# Recognition of a TraK Domain by a Small Binder: A Case Study

The target is a TraK domain-containing protein from an unclassified *Pseudomonas*.

Target sequence: MVQRLPNIGNVIAYPKVRYSGPEYDIYRYSLQGTSKTDIDLDEGTFYSEGVRAVSFFPTATLRAGMTTDVFIVSDKSATRN

Starting binder: MLTSEEIAKVLLKSTSEILKKVDLSDGESKKFTVPAKSSDGEKYLLEILVIGQKAGPADFPEPDEVIDLN

Predicted complex (target, then binder):
Amino acid sequence: MVQRLPNIGNVIAYPKVRYSGPEYDIYRYSLQGTSKTDIDLDEGTFYSEGVRAVSFFPTATLRAGMTTDVFIVSDKSATRN
Amino acid sequence: MLTSEEIAKVLLKSTSEILKKVDLSDGESKKFTVPAKSSDGEKYLLEILVIGQKAGPADFPEPDEVIDLN
């Protein structure tokens, strides 16, 4: 059972891929907007203990019904590679 | 076109380099713009928020797919 993502109101987050590197993991989640208006995403929304970097691609602006990806660089868990 | 795997590799390298060179206190963060180039030669700029937390375990929902970048 994976932990729940932060509650982001008008955004649905779908876990997609964990990229395993030597020092960090990089989590990719697809973010889908459910609002009628554009949502300006904030990297700080994904800030939690162990997060070292956050980046959105292709855009930090999420249009209604569209998706963008968030990449979360985090310290490796003791139970993962 | 820039693939998600290419993005992940750039992020891995850039975050490691930035954290080694830039002195960020706990709770401090800074945005950086990092160039990325796809395998087909297209150029991109990634905006990255780098966070100066001390290392700790991460506990994010585990995706179904895992790709080893080593």
């Amino acid at each position: 059972m994976v932990q729940r993502l932060p509650n982001i109101g008008n955004v649905i987050a779908y876990p997609k891929v964990r990229y395993s590197g030597p020092e960090y993991d990089i989590y990719r989640y697809s973010l889908q907007g459910t609002s009628k208006t554009d949502i300006d995403l904030d990297e700080g929304t994904f800030y939690s203990e162990g997060v070292r970097a956050v980046s959105f691609f292709p855009t930090a602006t999420l249009r209604a019904g569209m998706t963008t990806d968030v990449f979360i660089v985090s310290d490796k868990s003791a139970t993962r590679n | 076109m820039l693939t998600s795997e290419e993005i992940a590799k750039v992020l891995l390298k850039s975050t490691s380099e930035i954290l080694k060179k830039v002195d960020l206190s706990d709770g401090e963060s800074k945005k950086f713009t990092v160039p990325a180039k796809s395998s087909d030669g297209e150029k991109y700029l990634l905006e990255i928020l780098v966070i100066g937390q001390k290392a700790g375990p991460a506990d994010f929902p585990e995706p179904d797919e895992v790709i080893d970048l080593n």

All structures here are computed models, and every effect on binding is a computed estimate of the interface rather than a laboratory measurement.

## L2F, E62I, P63M and E65D

The first candidate carried four mutations: L2F in the binder's N-terminal loop, E62I and P63M in the loop before its third strand, and E65D within that strand. Together they were predicted to be neutral, so the baseline stayed as it was. Phe2 still met the target's Phe57, as Leu2 had. Glu62 had formed salt bridges with the target's Arg18 and Arg80; Ile62 lost both and only grazed Pro15. Met63 kept the proline's contacts and added Tyr29, while Asp65 kept its backbone pairing with Arg18. The wider reach of Met63 may have offset the lost charge pairing, but the mutations were not separated.

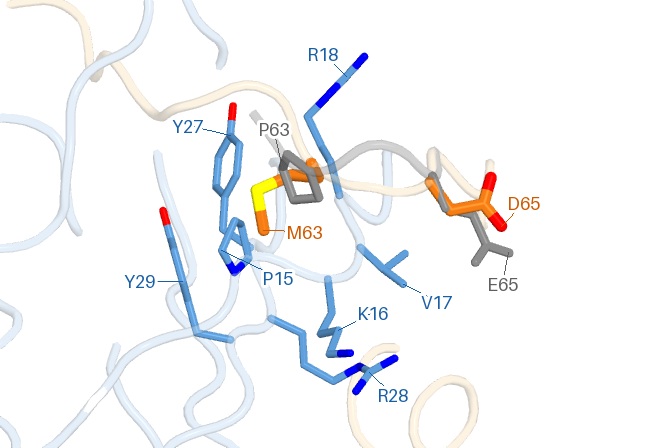
Close-up of P63M and E65D, with the old side chains in gray, the new ones in orange and target residues including Pro15, Val17, Arg18 and Tyr29 in blue. Dashes in these pictures mark polar contacts in a single prediction; the text goes by what most predictions agree on, which may be fewer bonds.

## I51M and Q53T

This candidate changed two neighboring positions, I51M at the end of the binder's second strand and Q53T in the loop that follows. The pair was predicted to be helpful, and both mutations entered the baseline. Ile51 had packed against the target's Tyr47 and Arg52; Met51 touched Tyr47, Val51 and Val54 and kept its backbone pairing with Arg52. Thr53 lay against Tyr47, Ser48 and Glu49, and its side chain hydrogen-bonded to Arg52 and to the backbone of Gly50 and Val51. A compact hydroxyl side chain probably suits this polar stretch, though the contribution of each mutation is unknown.

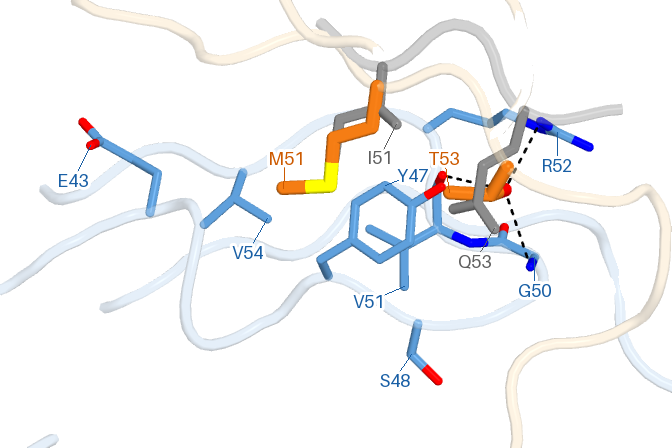
Close-up of Q53T and I51M beside the target's Tyr47, Ser48, Gly50, Val51 and Arg52.

## A55P and D68Y

Next came A55P, in the loop after the second strand, and D68Y, in the third strand. The candidate came out ahead in the prediction, and both mutations were carried forward. Pro55 made the same light contact with the target's Glu49, Arg52 and Asp75 as Ala55 had. Asp68 had merely brushed Ser20, whereas Tyr68 packed against Ser20 and Asn81 and its side chain hydrogen-bonded to the backbone of Asn81. The larger aromatic surface at position 68 is a plausible source of the gain, but the contacts cannot exclude a contribution from Pro55.

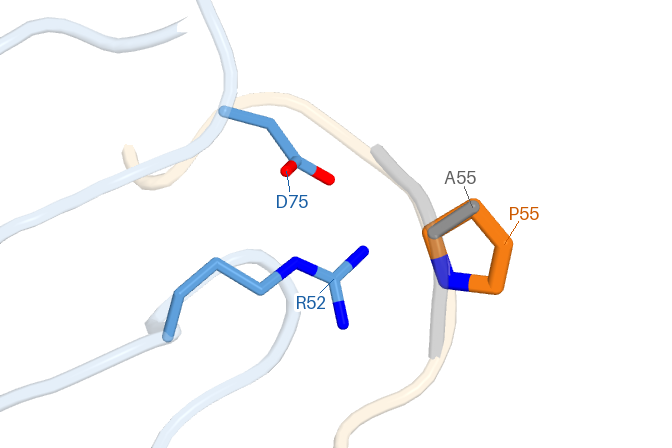
Close-up of A55P near the target's Arg52 and Asp75.

## G27Q and K31H

Two mutations in the binder's first strand followed, G27Q and K31H. They were predicted to be harmless but no improvement, and the baseline was retained. Gln27 kept the backbone hydrogen bond that Gly27 had made to the target's Tyr47. Lys31 had formed a salt bridge with Glu43, which His31 replaced with a hydrogen bond. Histidine can still offer a polar partner to the glutamate, which may be why losing the full charge pairing cost little.

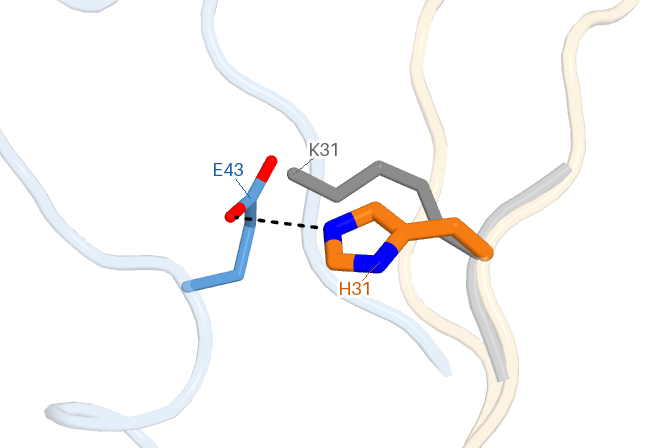
Close-up of K31H facing the target's Glu43.

## L49F, T53L, G56V and A58I

This candidate combined L49F in the second strand with T53L, G56V and A58I in the long loop beyond it. It was predicted to be strongly harmful, and none of the four was kept. Phe49 still touched the target's Glu43 and added Phe56. Leu53, however, lost the side-chain hydrogen bonds of Thr53 to Arg52, Gly50 and Val51, keeping only a backbone bond to Tyr47. Val56 and Ile58 met Ser48, and Lys31 lost its salt bridge with Glu43. Replacing a polar side chain with a greasy one at position 53 probably contributed, but four simultaneous mutations prevent a firm assignment.

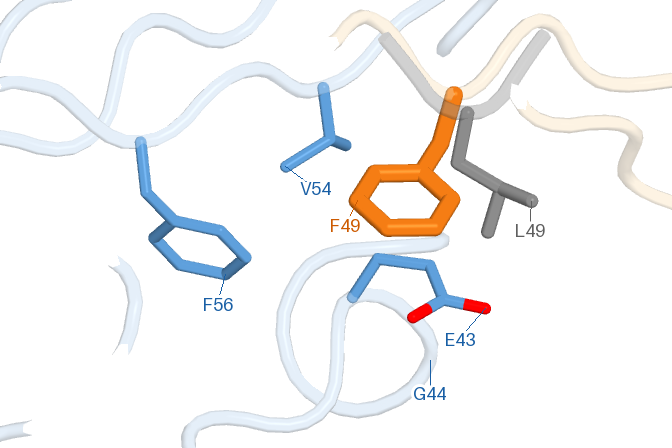
Close-up of L49F among the target's Glu43, Gly44, Val54 and Phe56.

## Y44L and V66L

Here Y44L, in the second strand, was paired with V66L, in the third. The candidate came out behind in the prediction, leaving the baseline unchanged. Leu44 still packed against the target's Phe57, as Tyr44 had, and Leu66 still packed against Arg18, as Val66 had. The listed contacts therefore do not explain the loss. One possibility is that leucine, lacking an aromatic ring, made a poorer partner for Phe57.

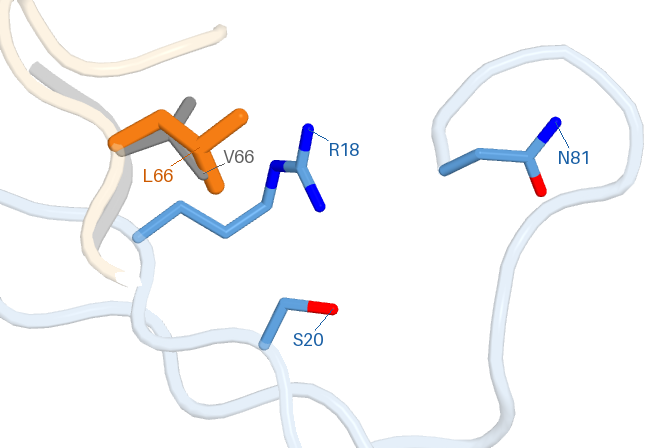
Close-up of V66L near the target's Arg18, Ser20 and Asn81.

## L12F, A58N, D59N and F60T

The next candidate joined L12F, in the binder's helix, to three loop mutations, A58N, D59N and F60T. It was predicted to be harmful and was set aside. Phe12 kept Leu12's contacts with the target's Gly21, Tyr24 and Ile26 and added Tyr19, Ser20 and Asp25. The loop fared differently: Asn59 lost a backbone hydrogen bond to Gln3, and Thr60 gave up Phe60's packing against Leu5, Val51 and Ile72, keeping Tyr27 and Tyr29. A small polar side chain likely fills this hydrophobic site poorly, although the loss belongs to the combination.

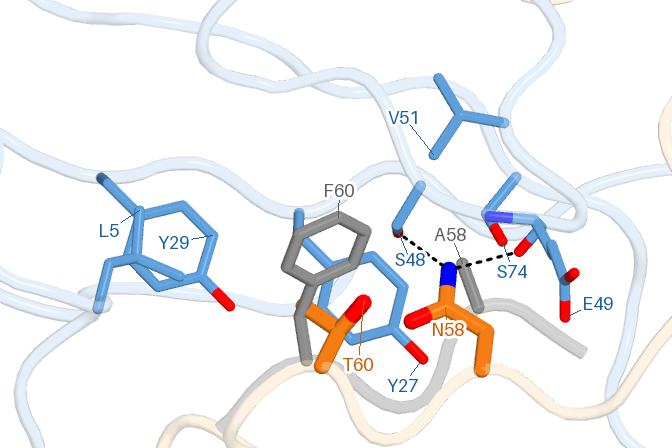
Close-up of F60T and A58N near the target's Leu5, Tyr27, Tyr29, Val51 and Ser74.

## G52L and P55K

Two positions flanking Thr53 were altered, with G52L at the edge of the second strand and P55K in the loop. The prediction placed this candidate level with the baseline, which was not replaced. Gly52 had made a backbone hydrogen bond to the target's Tyr47; Leu52 lost it and only skimmed Arg52. Lys55, like Pro55, made just a light contact with Arg52 and Asp75. With so little side-chain contact at either position, a small effect is unsurprising.

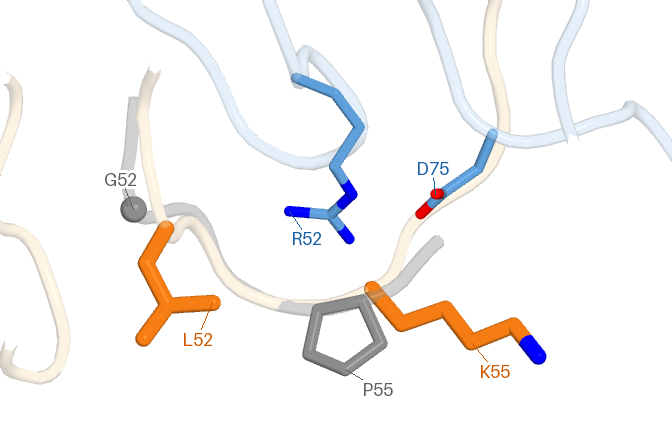
Close-up of P55K and G52L near the target's Arg52 and Asp75.

## I48A and F60L

This candidate shortened two hydrophobic side chains, through I48A in the second strand and F60L in the loop. It was predicted to be strongly harmful, and the original residues remained. Ile48 had only grazed the target, and Ala48 did the same. Phe60 had packed against Leu5, Tyr27, Tyr29, Val51 and Ile72; Leu60 retained Leu5 and Tyr29, gained Phe46, and lost the backbone hydrogen bond to Arg80. The smaller, non-aromatic side chain probably filled the site less well, though I48A may have added to the damage.

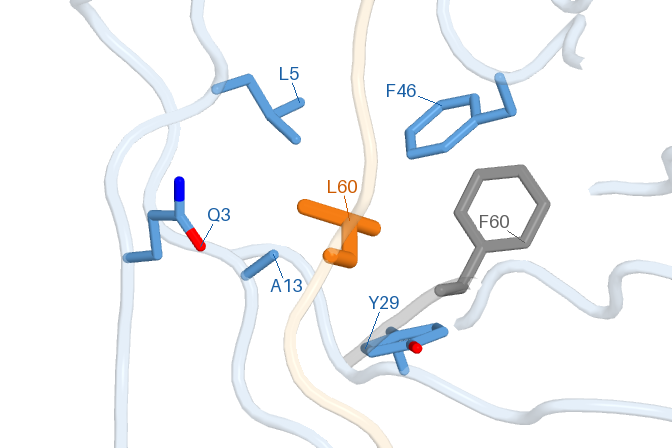
Close-up of F60L near the target's Leu5, Tyr29 and Phe46, with the old binder laid onto the new pose.

## I7K and E65Q

I7K, on the binder's helix, was tested together with E65Q in the third strand. The two were predicted to be harmful and were not adopted. Lys7 still lay against the target's Phe57 and Phe71, as Ile7 had, and its side chain gained hydrogen bonds to Ser55 and to the backbone of Phe56. Gln65 preserved Glu65's contacts with Val17 and Arg18. The new hydrogen bonds evidently did not rescue the candidate; placing a charge between aromatic rings may have cost more than they returned.

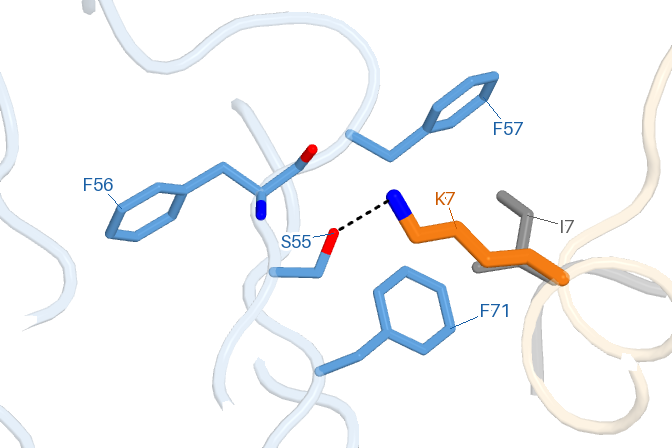
Close-up of I7K among the target's Ser55, Phe56, Phe57 and Phe71.

## L46K and L49Q

Two leucines of the second strand were replaced, by L46K and L49Q. The candidate came out behind in the prediction, so both leucines stayed. Lys46 kept Leu46's contact with the target's Phe57 and its side chain added hydrogen bonds to Ser55 and the backbone of Phe56. Gln49 still met Glu43 and kept its backbone pairing with Val54. Elsewhere, Tyr44 lost its packing against Phe57. As at position 7, a charge beside an aromatic residue may be unfavorable, but L49Q could share the blame.

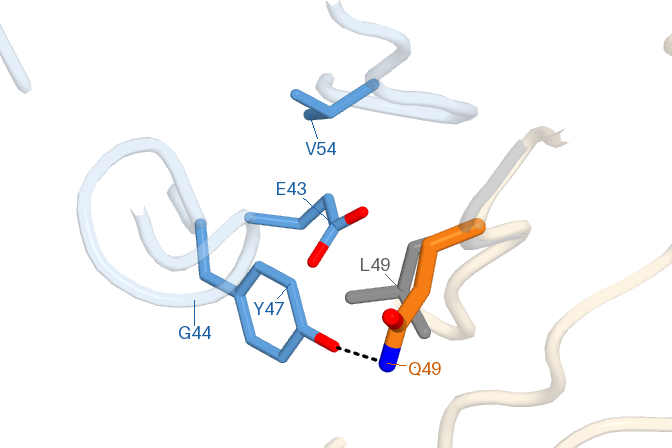
Close-up of L49Q near the target's Glu43, Gly44, Tyr47 and Val54.

## L49K and A58M

Position 49 changed again, this time as L49K, alongside A58M in the loop. The pair was predicted to be neutral and was not carried forward. Lys49 kept both the contact with the target's Glu43 and the backbone pairing with Val54. Met58 packed against Tyr27, Val51 and Ser74, where Ala58 had made only light contact, but Phe60 lost Tyr27 and Thr53 lost its bond to the backbone of Gly50. These exchanges may roughly have cancelled.

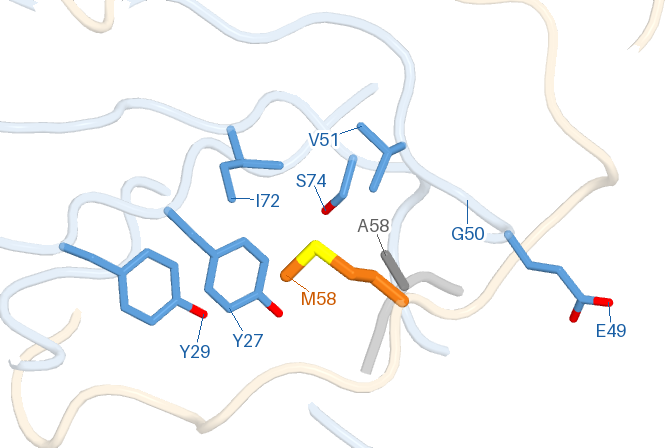
Close-up of A58M near the target's Tyr27, Val51, Ile72 and Ser74.

## L49R, G52I, I67Y and Y68H

Four strand mutations came together: L49R and G52I in the second strand, I67Y and Y68H in the third. Their combined effect was predicted to be negligible, and the baseline stood. Arg49 gained a salt bridge with the target's Glu43. Ile52 kept the backbone bond to Tyr47, and Tyr67 kept the contacts of Ile67 with Val17 and Tyr19. His68 held on to Ser20 but lost Asn81. The new charge pairing at position 49 may have compensated for losses elsewhere.

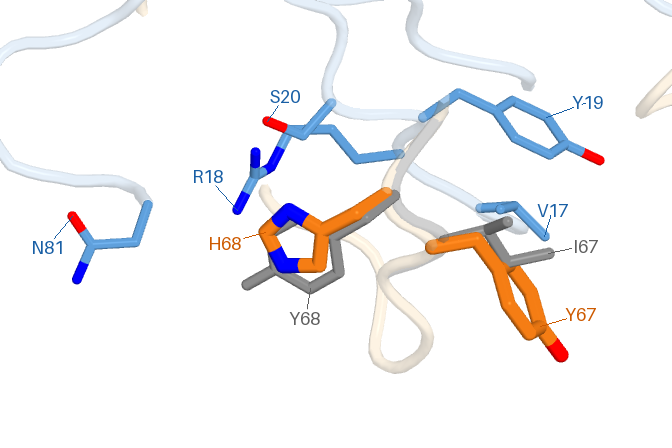
Close-up of I67Y and Y68H beside the target's Val17, Arg18, Tyr19, Ser20 and Asn81.

## L49H, T53L, D59P and V66E

This candidate united L49H in the second strand, T53L and D59P in the loop, and V66E in the third strand. It was predicted to be strongly harmful and was discarded. His49 gained a hydrogen bond to the target's Glu43, yet Lys31 lost its salt bridge with the same residue. Leu53 again lost the side-chain hydrogen bonds of Thr53, Pro59 lost the backbone bond to Gln3, and Glu66 no longer met Arg18. The loss of polar contacts at position 53 is one likely factor among several.

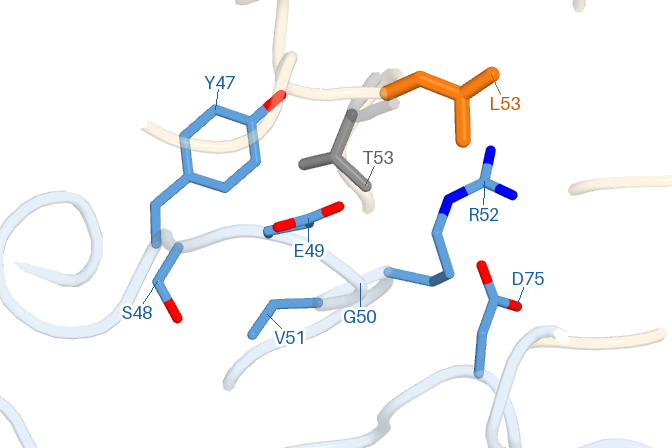
Close-up of T53L near the target's Tyr47, Gly50, Val51 and Arg52.

## L12F, A58I, E62D and L69M

L12F returned here with A58I and E62D in the loop and L69M in the third strand. The combination was predicted to be helpful, and all four mutations joined the baseline. Phe12 reached the target's Tyr19 and Asp25 as well as the Gly21, Tyr24 and Ile26 already met by Leu12. Ile58 packed against Tyr27, Gly50 and Ser77. Asp62 preserved the salt bridges with Arg18 and Arg80, and Met69 kept Leu69's contacts with Tyr19 and Ser20. The broader hydrophobic surface at positions 12 and 58 may account for the gain, but no candidate isolated either one.

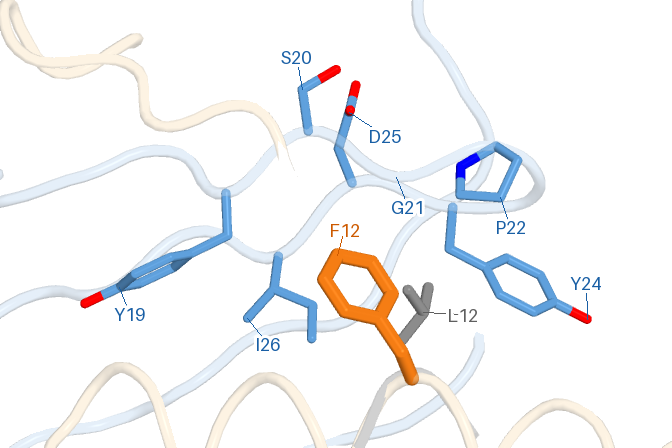
Close-up of L12F among the target's Tyr19, Gly21, Tyr24, Asp25 and Ile26.

## K54E and G56E

Two glutamates entered the loop after the second strand, through K54E and G56E. The candidate was predicted to be strongly harmful and was rejected. Lys54 had packed against the target's Glu49 and paired with the backbone of Gly50; Glu54 lost both, and Glu56 merely skimmed Tyr47. Asp26 and Gly27 also lost their hydrogen bonds to Tyr47. Added negative charge near Glu49 would be expected to repel, which fits the predicted loss.

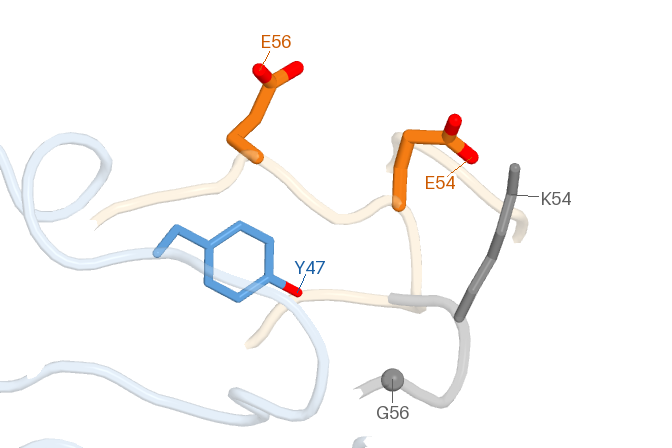
Close-up of K54E and G56E near the target's Tyr47, with the old binder laid onto the new pose.

## M51R and F60M

The last candidate combined M51R, in the second strand, with F60M, in the loop. It fell far behind in the prediction, and neither mutation was kept. Arg51 held the target's Tyr47 and the backbone pairing with Arg52 but lost the packing against Val51 and Arg52. Met60 gave up Phe60's contacts with Leu5, Tyr27, Val51 and Ile72 for Tyr29 and Phe46. A positive charge beside Arg52 and the loss of an aromatic ring at position 60 are both plausible causes.

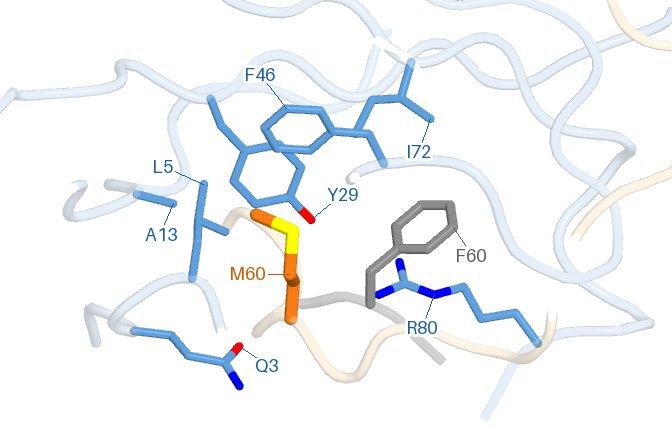
Close-up of F60M near the target's Leu5, Tyr29, Phe46, Ile72 and Arg80.

## The final design

The best design was the baseline that incorporated L12F, I51M, Q53T, A55P, A58I, E62D, D68Y and L69M. It was predicted to bind far better than the starting binder.

Final binder: MLTSEEIAKVLFKSTSEILKKVDLSDGESKKFTVPAKSSDGEKYLLEILVMGTKPGPIDFPDPDEVIYMN

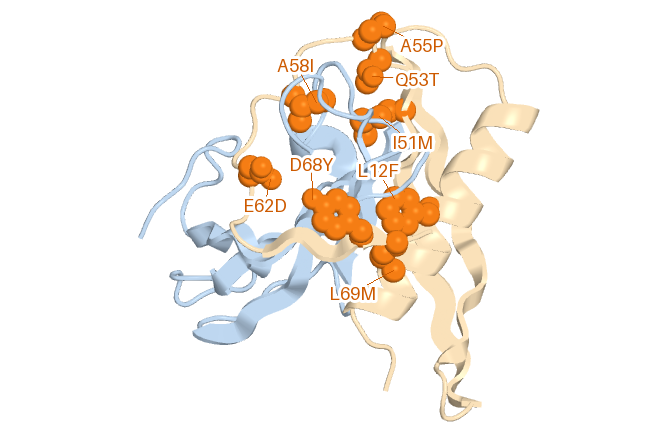
The whole final complex, with the target in pale blue, the binder in pale orange and the side chains that differ from the start shown as orange spheres.

## What this target wants from a binder

The predictions favor a hydrophobic helix face against the target's Phe57, Phe71 and the Tyr19 to Ile26 region. Ile7 and Leu11 serve the first two, and Phe12 appeared in the final design, although it also featured in a losing combination. Lysine at position 7 or 46, near Phe57, was part of a losing pair each time.

The clearest preference is for phenylalanine at position 60, in a pocket lined by Leu5, Tyr27, Val51 and Ile72. Threonine, leucine and methionine there all belonged to losing candidates, though never alone. Nearby, Asp62 pairs with Arg18 and Arg80, but the neutral result with Ile62 suggests that this charge is useful rather than essential.

Around Tyr47 to Arg52, the predictions favor an uncharged, flexible side chain at position 51, a small hydroxyl at 53 and a positive charge at 54. Leucine at 53 twice accompanied large losses, as did valine or glutamate in place of Gly56. Position 49 is harder to read: lysine and arginine, which suit the target's Glu43, sat in neutral candidates, while phenylalanine, glutamine and histidine sat in losing ones.

On the third strand, backbone pairing with Arg18 and Ser20 recurs throughout, and Val66 is best left alone. Tyr68 arrived with a gain, but its replacement by histidine within a neutral combination leaves its importance uncertain.